User: An arginine on a strand of L-lysine-8-amino-7-oxononanoate aminotransferase, from Pseudomonadota, places a positive charge beside a hydrophobic patch. That is the site for this 69-residue minibinder.

Target: MISKPQADGAIFTHGFTYSGHPVSCAAGLKNIEIMERENLCEHVEDVGDYFERRLHELEELEIVGDVRGRKFMMCLENVADKTTKELIAPEAKVGNRIADECQQRGLIVRPLAHMNILSPTLILNRDHVDFVVATLRESIEATTASLKADGYLPR

Starting binder: NRVDDAADVERMLRETLARLELRAAQGDRRAANYANAVRELMAEWDSGDPFDQEFVREMIPVFYNEFVN

A model of the two together, with the target as the first chain:
């Protein structure tokens, strides 16, 4: 839960006469609104940076050829060969296979051809990021196994 | 980032698809797969589902900037 921070208490009047005047109180209230907005923005950016970093870990997986995007619009590009970037046969429906595996594990991930698009609207903290990344890892590993069993990837 | 004007979305879909199909015809095997992705975006746009159309509004500028600009 993001709590609203206390006012920083900054006084912004010129020619200051110390007294706790209504002008000082109005400036304090405005500062509280600015800090609350800025604090939320900083939290969202921190979680987004964490999301980017954790998603890039998926590049270690056999079929994940690239992880691209910014913070809250991320893309997994799935390939048959990570060096040549040769794509998996379109008939294998790799994006849909991963999406189906994710759905079985409580995660909605949008397929787009050979890719999976991650545009999370409800990631509020690092624990949510950890769930998403762990679920994707399991789903991609399961998909890799099924692609091999179906003859779309070499054993 | 998101494209608000529906006419712009439709134009960008068509221009991006045309560019990718040209590259595919010239031997770019990866362009054929990205063209498939754009065709899927077009189908989602044409479905009329507001949720799918919102996805297209977010995605098409990414494809357009990559393949047209």
């Amino acid at each position: 839960m993001i709590s609203k921070p206390q006012a920083d208490g900054a006084i912004f009047t010129h020619g200051f006469t110390y007294s706790g005047h209504p002008v000082s109180c109005a400036a304090g209230l405005k500062n509280i609104e600015i800090m609350e907005r800025e604090n939320l923005c900083e939290h969202v950016e921190d979680v987004g940076d964490y999301f980017e970093r954790r998603l890039h870990e998926l590049e270690e997986l056999e079929i994940v050829g690239d992880v691209r995007g910014r913070k809250f619009m991320m893309c997994l590009e799935n390939v048959a060969d990570k060096t040549t970037k040769e794509l998996i046969a379109p008939e294998a429906k790799v994006g849909n296979r991963i999406a189906d595996e994710c759905q079985q594990r409580g995660l909605i991930v949008r397929p787009l051809a050979h890719m999976n698009i991650l545009s999370p609207t409800l990631i509020l903290n690092r624990d949510h990021v950890d769930f998403v990344v762990a679920t994707l890892r399991e789903s991609i590993e399961a998909t890799t196994a099924s692609l091999k069993a179906d003859g779309y990837l070499p054993r | 980032n998101r494209v608000d004007d529906a006419a712009d979305v439709e134009r960008m879909l068509r221009e991006t698809l045309a560019r990718l199909e040209l590259r595919a015809a010239q031997g770019d095997r990866r362009a054929a797969n990205y063209a498939n992705a754009v065709r899927e975006l077009m189908a989602e746009w044409d479905s009329g589902d507001p949720f799918d159309q919102e996805f297209v509004r977010e995605m098409i500028p990414v494809f357009y900037n990559e393949f047209v600009n």

How do they meet?

Model: The binder's second and third helices cover that arginine, the target's Arg110, and nearby Leu112, Met115 and Ile117. Every structure and outcome here is a computed prediction, untested by experiment. Each step is compared with the template, the best design so far.

User: Before I order Y34W, is it expected to hurt binding?

Model: Yes, predicted binding suffers. Tyr34, on the binder's second helix, hydrogen-bonds to the target's Glu77 and rests against Glu77, His114 and Met115. Tryptophan keeps that packing and reaches the target's Arg68, but loses the hydrogen bond, while binder Glu40 slips off target Leu112. The hydroxyl seems more useful than extra ring surface.

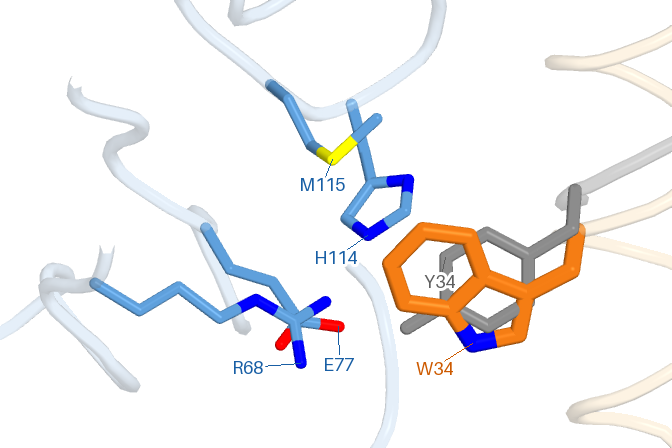
Y34W, with the old side chain gray, the new one orange, and target Arg68, Glu77, His114 and Met115 blue. Only one of the repeated predictions is pictured each time, with dashes for its possible hydrogen bonds; the text follows the consensus of the predictions, so the two can differ.

User: Characterise the binding outcome of E40F.

Model: Greatly impaired binding is predicted. Glu40, on the second helix, lies against target Leu112 and hydrogen-bonds to the backbone of Ala113. Phenylalanine cannot make that bond and may be too bulky, though the variant has no reliable placement to confirm this.

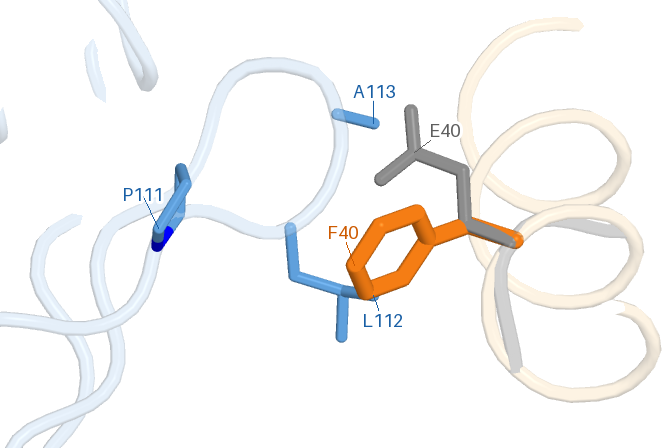
E40F overlaid on the template's pose, near target Pro111, Leu112 and Ala113.

User: Do N1T, N33T and E44N together bind better or worse than the template?

Model: Far worse, as modelled, with no dependable docking. In the template, the binder's loop residue Asn1 has no lasting contact, Asn33 meets target Leu87, and Glu44 forms a salt bridge with target Arg110. Losing that charge is a plausible cause, but the substitutions are not separated.

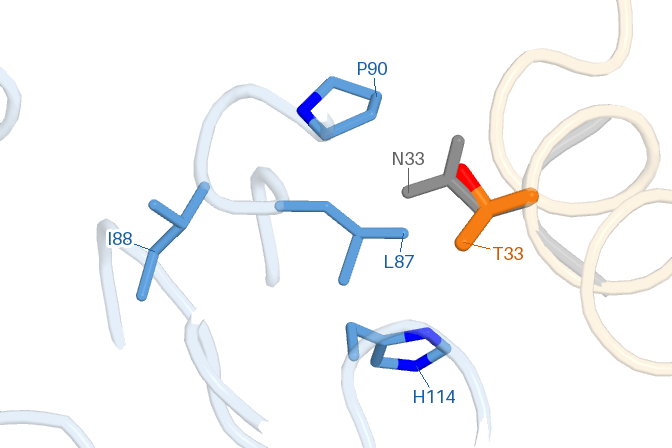
N33T overlaid on the template's pose, near target Leu87, Ile88 and His114.

User: Would F55M hurt binding?

Model: Yes, predicted binding suffers badly. Phe55, on the third helix, lies against the target's Arg110 and Ile117, and the methionine variant finds no convincing position. A flat ring probably covers the arginine and isoleucine in a way a flexible chain cannot.

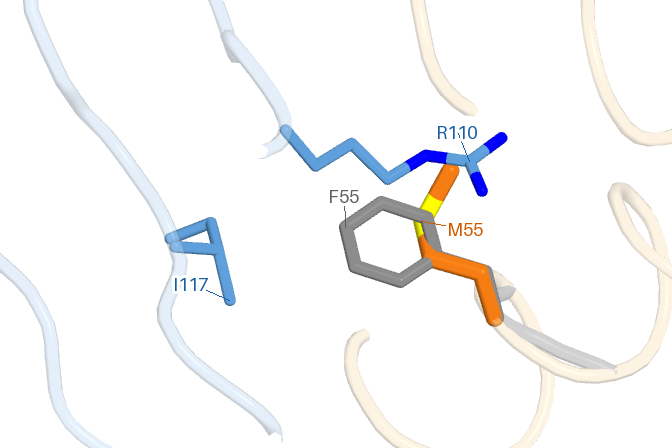
F55M overlaid on the template's pose, beside target Arg110 and Ile117.

User: Characterise the outcome of N36Q.

Model: Improved binding is predicted, so this becomes the template. Asn36, on the second helix, only grazes target Ala113, whereas glutamine settles against it, presumably because it is a methylene longer. Binder Asn33 also gains contact with target His114.

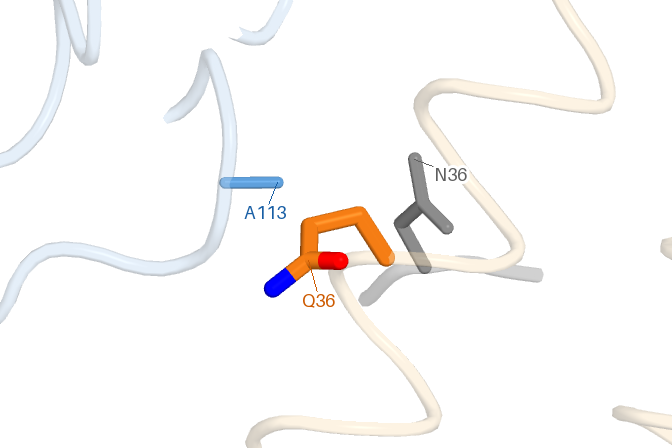
N36Q beside target Ala113.

User: Tell me whether R29K, E40R and L41F leave binding better or worse.

Model: Much worse in the prediction, and the binder cannot be placed reliably. On the template's second helix, Arg29 pairs with target Glu86, Glu40 bonds to the target's Ala113 backbone, and Leu41 touches target Leu112. Charge reversal or crowding could each contribute.

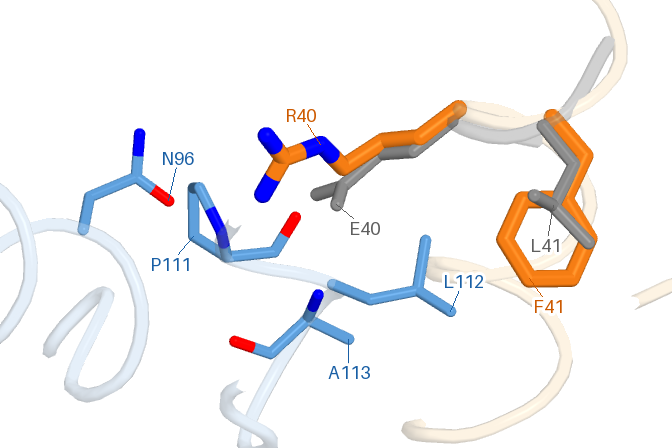
E40R and L41F overlaid on the template's pose, near target Asn96, Leu112 and Ala113.

User: Before I order N33A, E44D and F67Y together, do they hurt?

Model: No, they are predicted to help, and all are carried forward. Binder Ala33 only brushes the target, giving up asparagine's packing against Leu87 and His114 and its bond to the Ile88 backbone. Asp44 keeps the salt bridge to target Arg110, and binder position 67 has no stable contact either way. These contacts do not explain the gain.

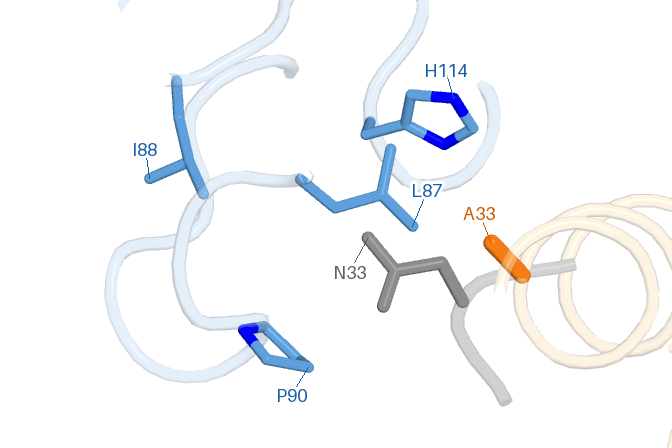
N33A near target Leu87, Ile88 and His114.

User: What is the binding outcome of L22R?

Model: Improved predicted binding, making this the new template. Position 22 is on the binder's first helix, where neither leucine nor arginine consistently touches the target, so the reason is not apparent at the interface.

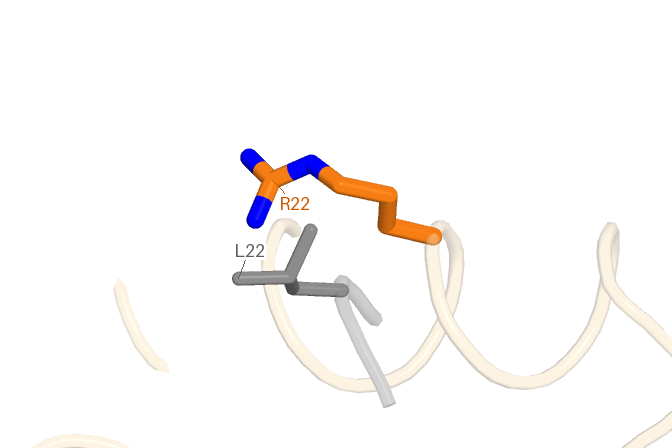
L22R, with no target residue close enough to draw.

User: Is F63N better or worse than the template?

Model: Far worse, by prediction. Phe63, on the third helix, covers the target's Leu112 and Met115. Asparagine instead hydrogen-bonds to target Arg68, and the binder shifts, bringing its Tyr34 and Glu66 to that arginine too. The new contacts apparently cannot replace the hydrophobic cover.

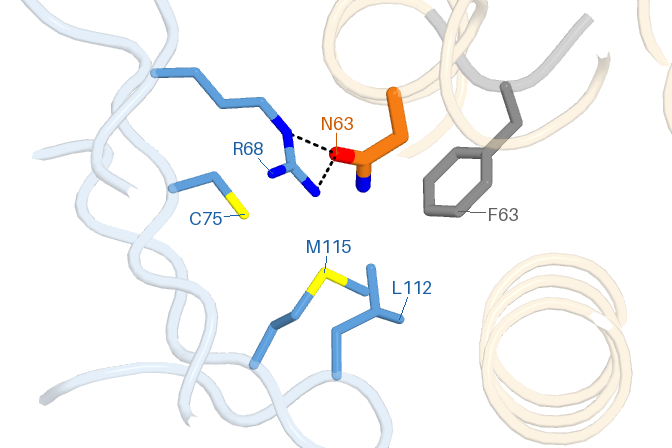
F63N with the old binder overlaid on the new pose, near target Arg68, Leu112 and Met115.

User: Would combining R30Y, L41F and F55L hurt?

Model: Yes, expected binding falls sharply, and no trustworthy pose emerges. Binder Arg30 forms a salt bridge with target Glu77, bonds to the Lys85 backbone and leans on Leu87. Tyrosine removes its charge, while the other substitutions reshape side chains facing target Leu112, Arg110 and Ile117. No single change can be blamed.

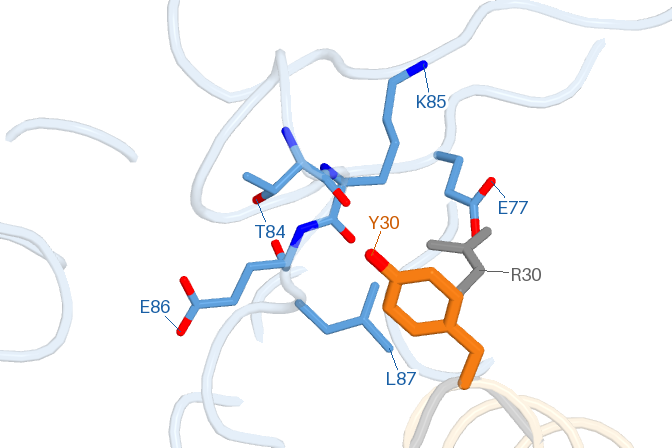
R30Y overlaid on the template's pose, near target Glu77, Lys85 and Leu87.

User: Characterise the step with A37E, D52S and F55Y.

Model: Severely impaired binding is predicted, without a settled pose. Glutamate puts bulk and charge where binder Ala37 meets target Leu112, serine removes binder Asp52's salt bridge to target Arg110, and tyrosine adds a hydroxyl to the ring beside it. Any of these might disturb the fit.

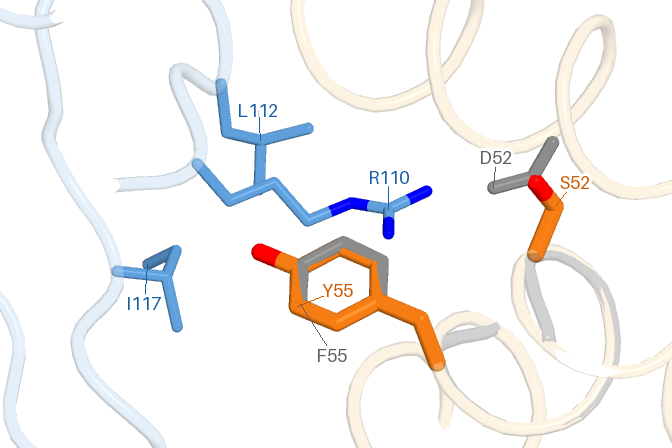
F55Y and D52S overlaid on the template's pose, near target Arg110, Leu112 and Ile117.

User: Does R19E leave binding better or worse?

Model: Neither; predicted binding looks about equal, and the template keeps Arg19. This first-helix position makes no persistent target contact with either charge, which may explain the indifference.

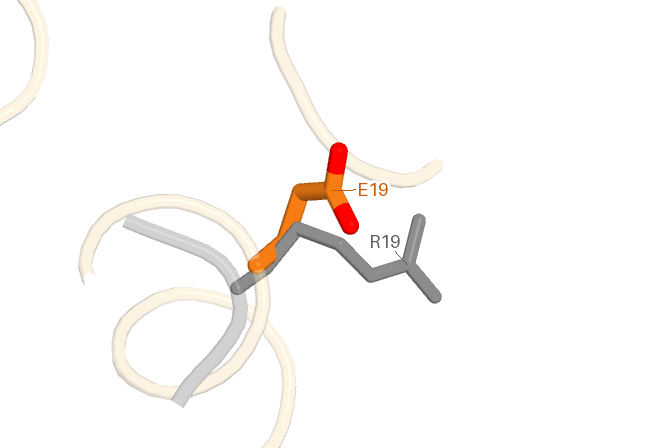
R19E, with no target residue within drawing range.

User: Before D52E, E58Y and F63Y go on the order sheet, do they hurt?

Model: Yes, modelled binding suffers. On the third helix, Glu52 retains the salt bridge to target Arg110, and Tyr58 touches target Met73 as glutamate does. Tyr63 stays on target Leu112 but loses Met115. That loss may matter, though this step does not isolate it.

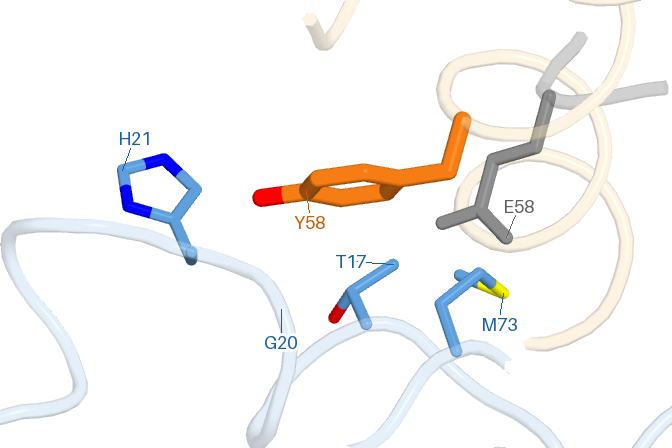
E58Y near target Thr17, His21 and Met73.

User: Characterise the binding outcome of R30Q.

Model: Impaired binding is predicted. Arg30, on the second helix, engages the target's Glu77, Lys85 and Leu87, while glutamine holds none of them steadily. The position seems to need arginine's reach and positive charge.

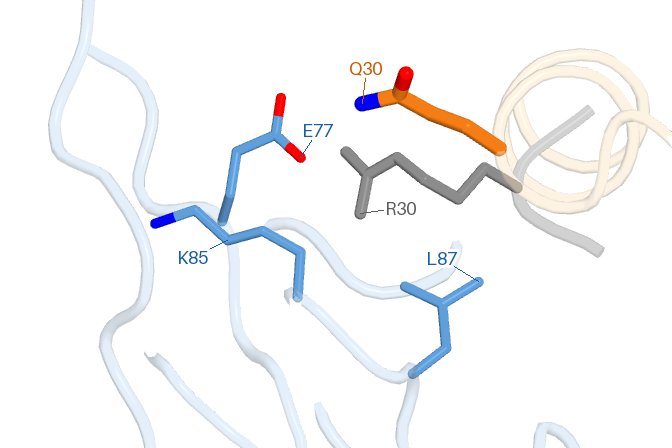
R30Q beside target Glu77, Lys85 and Leu87.

User: Are A37S, D44E and F55W together better or worse than the template?

Model: Much worse, as computed, with no credible placement. Glutamate at binder position 44 already pairs with target Arg110 in the starting design. Suspicion therefore falls more on polar serine against target Leu112, or bulky tryptophan against Arg110 and Ile117, although neither is tried alone.

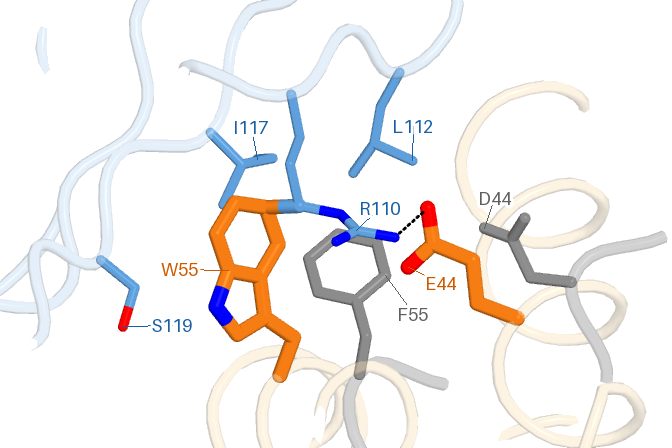
F55W and D44E near target Arg110, Leu112 and Ile117.

User: Would V62F hurt binding?

Model: No, it is predicted to be essentially neutral, and the template keeps Val62. Although this position is on the third helix, neither side chain maintains contact with the target.

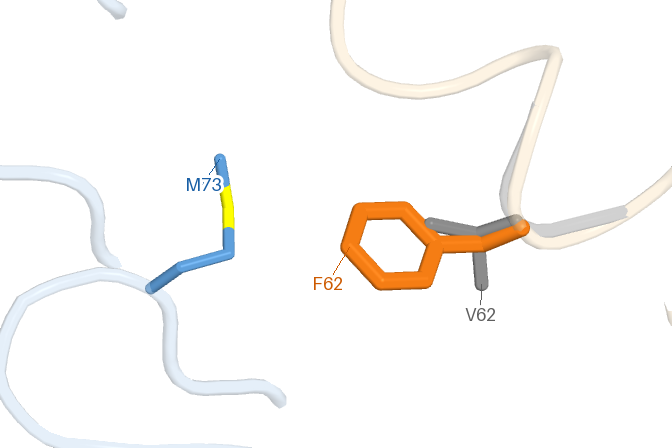
V62F with the old binder overlaid on the new pose, near target Met73.

User: Which design comes out best overall?

Model: The one carrying L22R, N33A, N36Q, E44D and F67Y. Its predicted binding is far better than the starting design's, and its interface is modelled with confidence.

Final binder: NRVDDAADVERMLRETLARLERRAAQGDRRAAAYAQAVRELMADWDSGDPFDQEFVREMIPVFYNEYVN

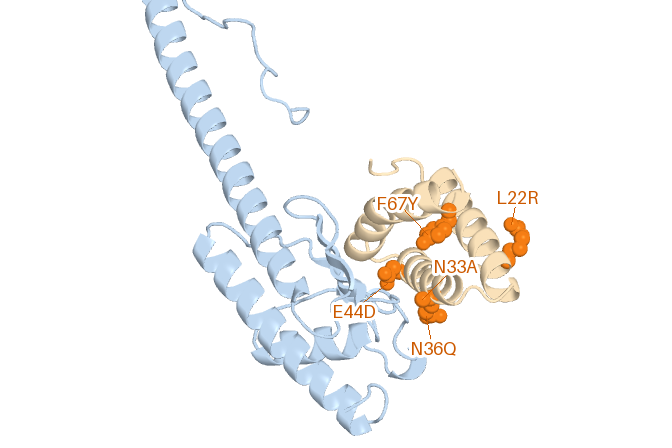
The whole final complex, with the target pale blue, the binder pale orange and side chains that differ from the start as orange spheres.

User: What does this target want from a binder?

Model: The predictions favor a closely fitted hydrophobic centre. Binder Phe55 covers target Arg110 and Ile117, and binder Phe63 covers target Leu112 and Met115. The binder's small Ala37 and aliphatic Leu41 also meet Leu112, while its Met59 meets Ile117 and its Glu58 rests on Met73.

Around that centre, they favor matched polar groups: acids at binder positions 44 and 52 for target Arg110, binder Arg30 and Tyr34 for target Glu77, and binder Glu40 and Gln36 for target Ala113.

They disfavor replacing the binder's Phe55 with a flexible chain or Phe63 with a small polar one, putting phenylalanine at 40, or giving up the charge at 30 or the hydroxyl at 34. Changes at binder positions 37, 41 and 52 deserve caution, but that evidence comes only from combined substitutions.